Substitutions in an antibody Fv against bacterial TdcF

Target, the TdcF protein: MVFISGQLPINPATGEMPEGVSAQTEQSLKNLEAILNEAGCTFDNVVKSTCYLADMSYFGEMNAVYGKYFKGDYPARAAFAVKELPKKALVEIEMIAAK

Starting Fv, with heavy and light chains each numbered sequentially: VH: EVQLVQSGAEVKKPGASVKVSCKASGYTSTEYWIYWVRQAPGQGLEWIGEIRVKNGDANFNEKFKSRATLTVDTSTSTAYLELSSLRSEDTAVYYCARGSNLSYWGQGTLVTVSS VL: DIQMTQSPSSLSASVGDRVTITCKASQNVDQYLAWFQQKPGKAPKGLIYSTSNLQSGVPSRFSGSGSGTDFTLTISSLQPEDFATYYCQQDLFSPDTFGQGTKVEIK

Backbone model:
Amino acid sequence: MVFISGQLPINPATGEMPEGVSAQTEQSLKNLEAILNEAGCTFDNVVKSTCYLADMSYFGEMNAVYGKYFKGDYPARAAFAVKELPKKALVEIEMIAAK
Amino acid sequence: EVQLVQSGAEVKKPGASVKVSCKASGYTSTEYWIYWVRQAPGQGLEWIGEIRVKNGDANFNEKFKSRATLTVDTSTSTAYLELSSLRSEDTAVYYCARGSNLSYWGQGTLVTVSS
Amino acid sequence: DIQMTQSPSSLSASVGDRVTITCKASQNVDQYLAWFQQKPGKAPKGLIYSTSNLQSGVPSRFSGSGSGTDFTLTISSLQPEDFATYYCQQDLFSPDTFGQGTKVEIK
């Protein structure tokens, strides 16, 4: 069982967050992908994800990007808005993987 | 290229208000924050507040909350800081900034409050 | 609000010196600590984000370390262009807060 901390949408090469919900979701998922791959996993191994949003109005844009990363079975997921995220992020995603 | 251009220097009397503008150029998304920071002569940096351009949500340092107003005009890509009931200790250079690590700064606007 | 306290308030140093500036947060800010450089008449410039990561274009003589409440900016070999005031900033909790600054002057 691999527990992956929530990934802020910070580009590790530049230290900047891309602007916009879609770009931030893409960055968070790329950060998650790097961690998954280092652990010998892919998104197919993900059994649980939690998507934190700065506002529920961002759900559609987040979900459109999120869906691209799963090709079959989707993990169990919670998604909800929070009062604020670190560094004024619009999205943060955490995951648990097995195998 | 992202640029932040601020309005010119202002001289005000105690009790007046000032409105500083910060025009963003270069791009396109409204999914960002404009931060406002000031610096009194010979002093350090003091965060005033921030505003989300897309929807106008703002957060304030409690010190300024009763006197500061943050607004945006998305049609002109311009953010505004208005500070009311000015005192001599409000004399400072006022900066706007953008980017998650405050990577882009305006040139600063000197506001002088004197009787 | 989280108070950020820098030490020293000022220092005098020569070109080639190793300079160390400390920053203490009144609460745990994890790794969300940045360093800025400011020269007279100019806006601040970002140096370091998330404790130890250099901003693009910042020389490798700058480094940051620490965690939680205690943080350090180090300049390994001071250069003429490094005479400036340095600020730490936490950006985990709203409102973001800055240290009072450390002025590095030529000896």

All structures and binding effects described here come from a predictive model, not from laboratory measurement.

1. Q: Heavy R52 grazes target Y58, while heavy S100 hydrogen-bonds to target E16 and the M17 backbone and rests against M17. What do heavy R52->K and S100->R do together? A: They are expected to reduce affinity, so the starting design remains the baseline. The model cannot place this variant reliably. Arginine may be too long for the serine's site, but neither substitution is tested alone.

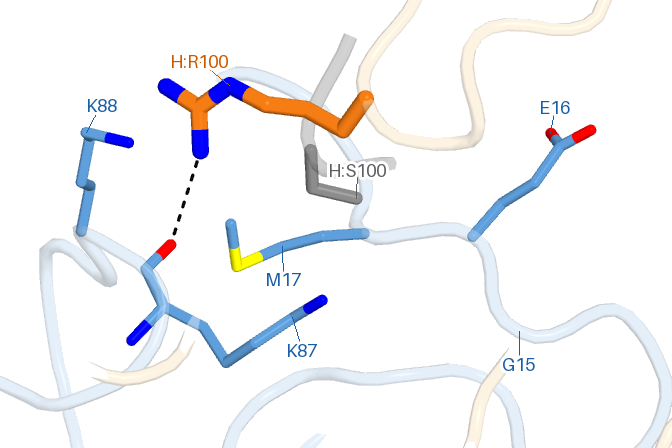
Heavy S100->R, with the old side chain gray, the new one orange, and target G15, E16, M17, K87 and K88 blue. In every panel, a dashed line is a polar contact in that particular model; some don't hold up in repeat predictions, and the text doesn't count them.

2. Q: Light Y49, a framework residue, lies against target G15. What follows from light Y49->T, paired with heavy R52->T beside target Y58? A: Predicted binding is about the same, and the baseline stays. Light T49 hydrogen-bonds to the target T14 backbone, and heavy T52 still grazes target Y58. CDR-H3 loses hydrogen bonds to target E16 and K87, though both gain packing contacts, so gains and losses may cancel.

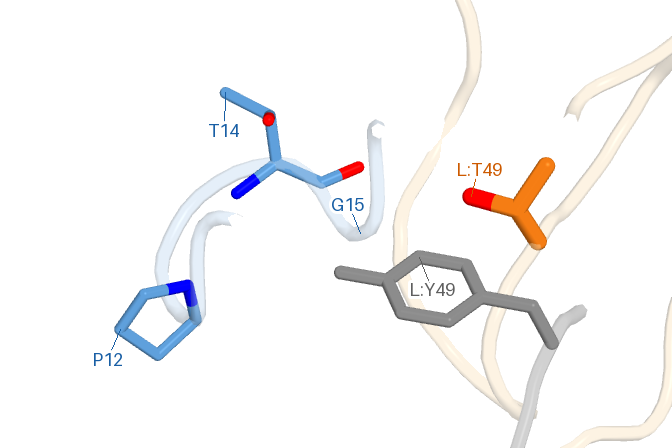
Light Y49->T beside target P12, T14 and G15.

3. Q: Light Q55 in CDR-L2 brushes target T14 and E16. What if light Q55->N accompanies light Y49->S, which removes the ring lying on target G15? A: The predicted effect is neutral, and neither is kept. Light S49 makes only glancing contact, light N55 has no steady partner, and two hydrogen bonds to target E16 disappear. Light N53 settles against target T14 and G15, perhaps compensating.

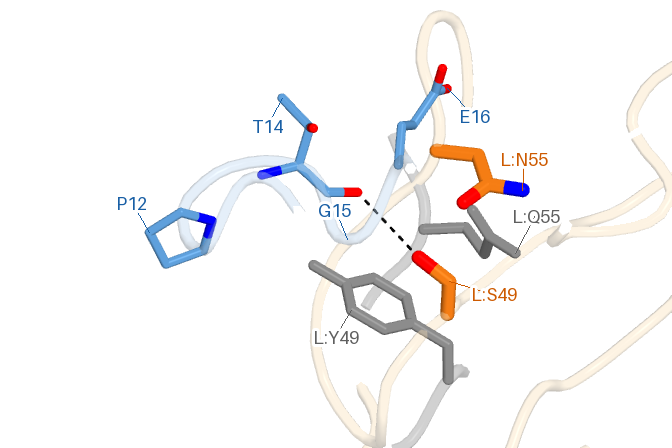
Light Y49->S and Q55->N with target P12, T14, G15 and E16.

4. Q: In CDR-H1, heavy S29 has no lasting target contact and heavy Y35 just reaches target K88. How do heavy S29->H and Y35->F fare? A: The pair is computed to be unfavorable and is dropped. No dependable structure emerges, so contacts cannot explain the result. Losing the tyrosine hydroxyl or adding the histidine's bulk might disturb the loop.

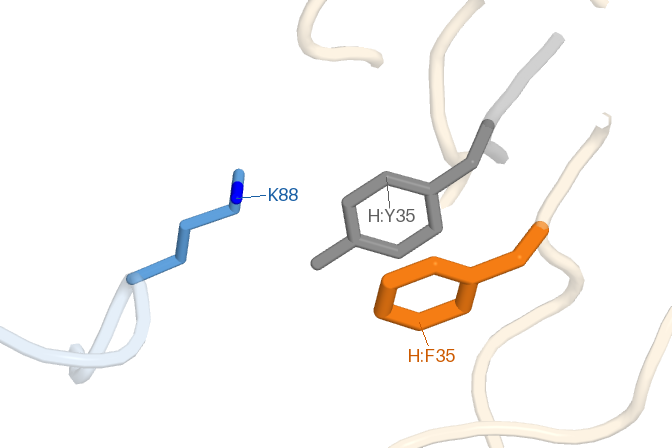
Heavy Y35->F near target K88.

5. Q: Heavy S103 in CDR-H3 hydrogen-bonds to target E16. What does heavy S103->T do by itself? A: It is expected to enhance affinity and enters the baseline. Threonine keeps the hydrogen bond, and elsewhere heavy Y35 now packs against target K88. The branched side chain may steady the loop while still offering a hydroxyl to the carboxylate.

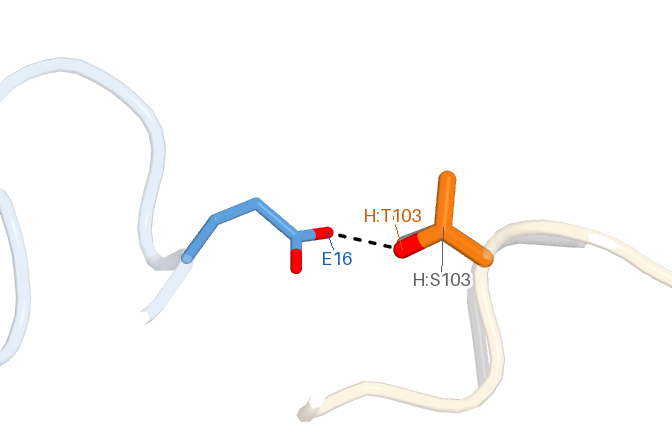
Heavy S103->T beside target E16.

6. Q: Light Y32 in CDR-L1 lies against target L8, P86 and K87, and light S94 in CDR-L3 hydrogen-bonds to target E84. What comes of light Y32->T with S94->Y? A: By the model, this variant is far less likely to bind than the baseline, and it is discarded. Its placement is uncertain. Threonine probably cannot cover the surface that the ring does, and tyrosine may crowd the serine's site.

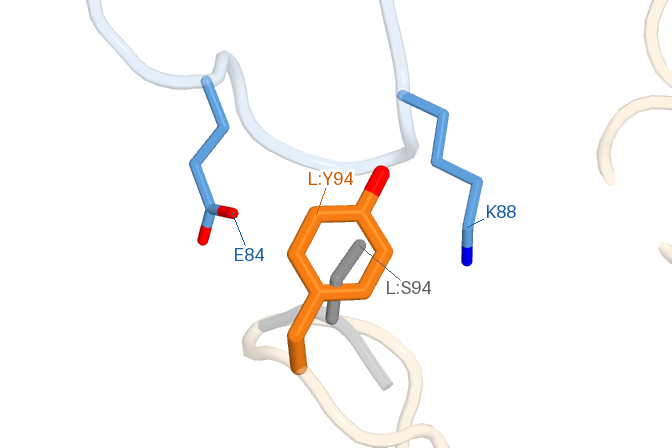
Light S94->Y with target E84 and K88.

7. Q: Heavy Y32 rests on target E19, while light Y49 both contacts target G15 and hydrogen-bonds to its backbone. What is the effect of heavy Y32->F plus light Y49->E? A: The predicted effect is negative, and the baseline stands. Both new residues keep their packing, but the bond to target G15 goes, as do those from heavy S100 and T103 to target E16. A new carboxylate near that acidic residue is a plausible cause, though the missing heavy Y32 hydroxyl could also matter.

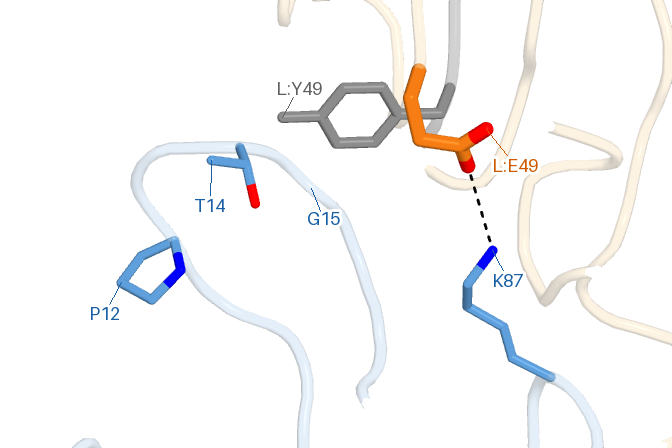
Light Y49->E among target P12, T14, G15 and K87.

8. Q: Heavy S100 engages target E16 and M17, and light S94 bonds to target E84. How does the design respond to heavy S100->D and light S94->I? A: The pair is expected to hurt binding greatly and is set aside. The model finds no trustworthy arrangement. Aspartate would plausibly repel target E16, and isoleucine may be too bulky for the light-chain site, as tyrosine may be in round 6.

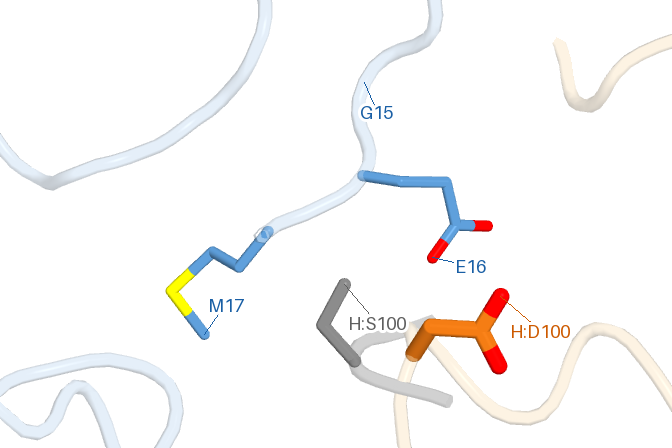
Heavy S100->D, laid onto the earlier design's pose, with target G15, E16 and M17.

9. Q: Heavy R98 forms a salt bridge with target E19, close to where heavy S100 holds target E16 and M17. What about heavy R98->K with S100->G? A: This combination is computed to be unfavorable, leaving the baseline unchanged. Lysine preserves the salt bridge, but glycine makes no steady contact, and heavy N101 and T103 lose their hydrogen bonds to target G15, K87 and E16. This suggests that a flexible glycine loosens CDR-H3 beyond its own position.

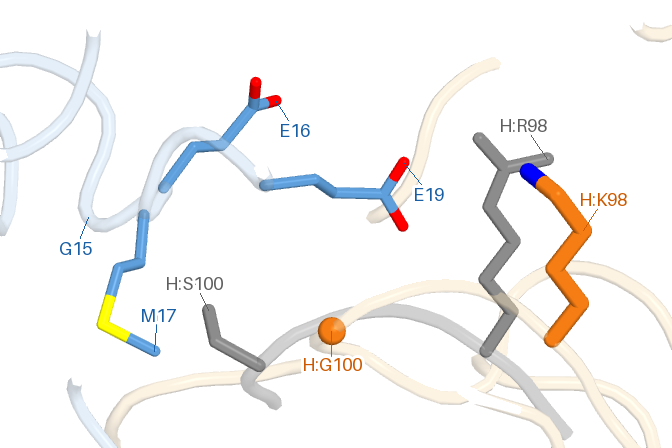
Heavy S100->G and R98->K with target G15, E16, M17 and E19.

10. Q: In the baseline, heavy R52 packs against and hydrogen-bonds to target Y58, and light Y49 does likewise with target G15. What happens with heavy R52->F and light Y49->N? A: Together they are expected to help, and both join the baseline. Heavy F52 meets target L90, a natural partner for a nonpolar ring. Light N49 stays against target G15 and bonds to the T14 backbone. Heavy E31 and W33 gain packing on target V21 and K88, respectively. These gains apparently outweigh the loss of the bonds from heavy S100 and T103 to target E16, though the credit cannot be divided.

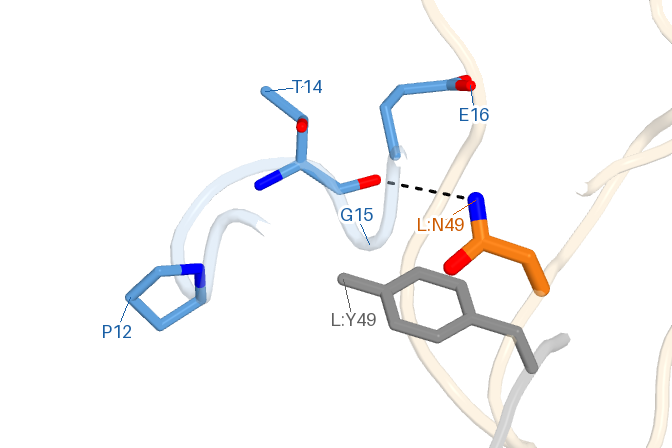
Light Y49->N with target P12, T14, G15 and E16.

11. Q: Heavy E31 packs against target G20 and V21 and bonds to their backbones, but sits near the like charge of target E61. Light Q55 skims target E16. What do heavy E31->N and light Q55->L bring? A: The predicted effect is strongly negative, so neither is retained. There is no reliable complex to inspect. The shorter asparagine may give up contacts worth more than the relief from repulsion, or leucine may suit its polar surroundings poorly.

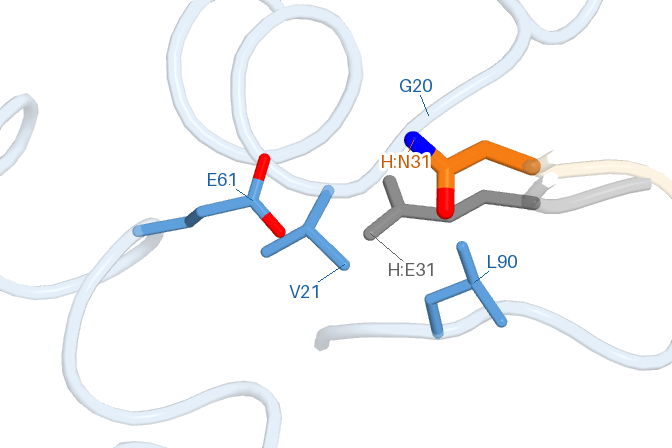
Heavy E31->N with target G20, V21, E61 and L90.

12. Q: Heavy G99 makes faint contact with target E19, and light Y32 leans on target K87. How do heavy G99->L and light Y32->F compare with the baseline? A: The variant is less likely to bind, by the model, and is not kept. Light F32 contacts target I10 as well as K87, while heavy L99 finds no steady partner. Heavy S100 loses its bond to the target M17 backbone, though heavy N101 gains one, and CDR-H1 loses packing on target E19 and V21. Leucine may be reshaping a loop that needs glycine's small size.

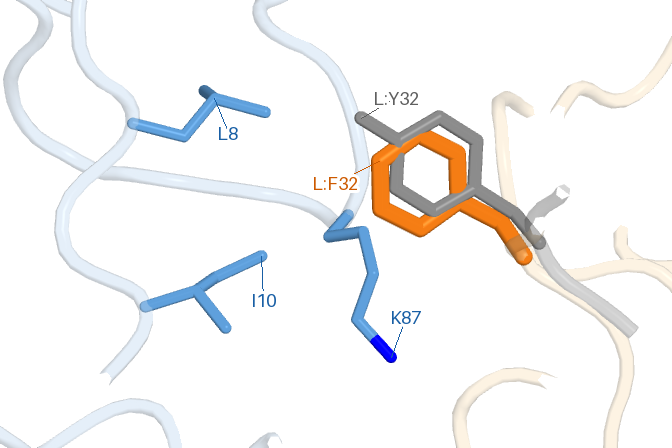
Light Y32->F beside target L8, I10 and K87.

13. Q: Heavy R98 pairs with the charge of target E19, and heavy S100 rests on target M17 and bonds to its backbone. What results from heavy R98->L and S100->T? A: They are expected to reduce affinity, and the baseline holds. Threonine keeps the serine's contacts, whereas leucine has no stable contact with the target. The lost salt bridge is the likelier cause, and new packing of heavy Y27 on target E19 seems not to replace it.

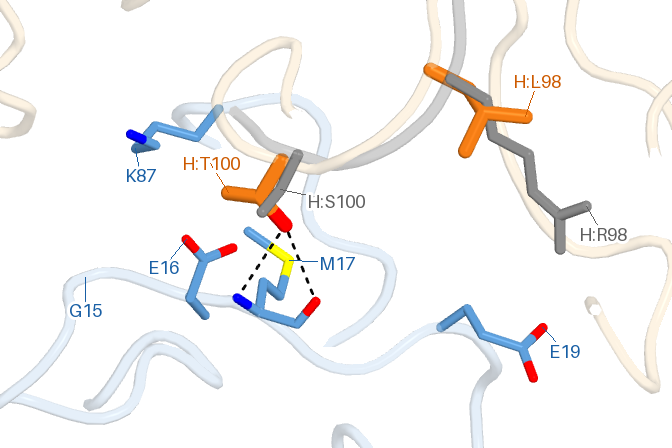
Heavy S100->T and R98->L with target G15, E16, M17, E19 and K87.

14. Q: Light Q55 only brushes target E16. What does light Q55->E do alone? A: Computed binding is essentially unchanged, so the baseline keeps glutamine. The glutamate puts a negative charge near target E16 at little apparent cost, perhaps because water screens charges at the edge of the interface.

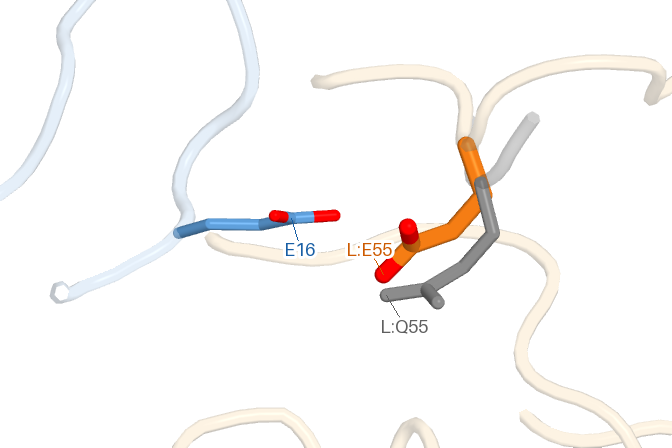
Light Q55->E near target E16.

15. Q: Light T51 in CDR-L2 has no steady target contact, while light D96 in CDR-L3 forms a salt bridge with target K88. Where do light T51->A and D96->L lead? A: The pair is computed to be favorable and is carried into the baseline. Neither new residue consistently touches the target, so contacts do not explain the gain. Heavy E50 still pairs with target K88, and a second carboxylate may cost more to strip of water than it returns, but the alanine could also contribute.

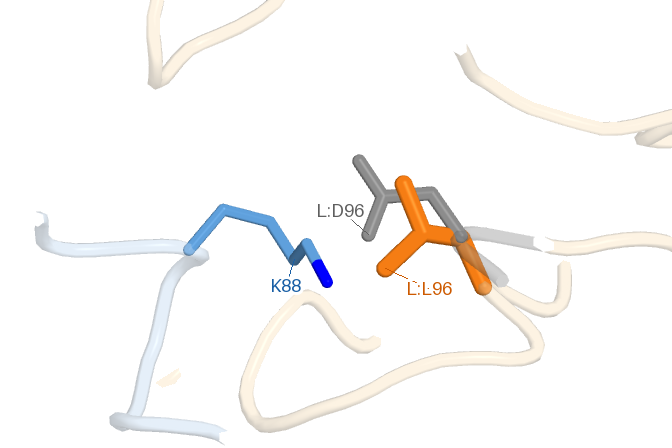
Light D96->L near target K88.

The best design combines heavy R52->F and S103->T with light Y49->N, T51->A and D96->L. By the model it is far more likely to bind than the start, and its interface is predicted with confidence.

Final Fv: VH: EVQLVQSGAEVKKPGASVKVSCKASGYTSTEYWIYWVRQAPGQGLEWIGEIFVKNGDANFNEKFKSRATLTVDTSTSTAYLELSSLRSEDTAVYYCARGSNLTYWGQGTLVTVSS VL: DIQMTQSPSSLSASVGDRVTITCKASQNVDQYLAWFQQKPGKAPKGLINSASNLQSGVPSRFSGSGSGTDFTLTISSLQPEDFATYYCQQDLFSPLTFGQGTKVEIK

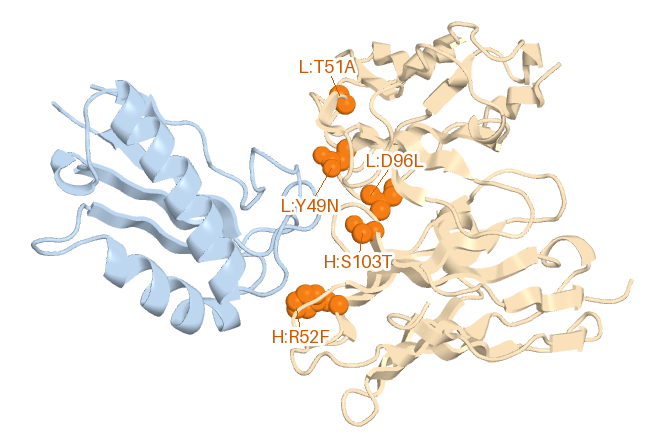
The whole final complex, with the target pale blue, the binder pale orange and side chains that differ from the start as orange spheres.

The predictions favor a binder that answers TdcF's charges with opposite ones: heavy R98 and K54 for target E19 and E61, and heavy E50 and light D91 for target K88 and K87. A second acid for target K88, at light 96, appears dispensable. Aromatic and nonpolar side chains supply packing, with heavy F52 on target Y58 and L90, heavy Y32 on target E19, heavy W33 on target K88, light Y32 on target L8 and K87, and light L92 on target P86.

Along the target backbone from T14 to V21, the model favors polar side chains that can hydrogen-bond: light N49 and heavy N101, S100 and E31. It also prefers threonine to serine at heavy 103, the only gain traced to a single substitution.

The cautions are less certain because they come from paired substitutions. The predictions disfavor bulk at heavy 99 or light 94, replacing heavy S100 or E31, removing the charge at heavy 98 or the ring at light 32, and placing an acid at light 49.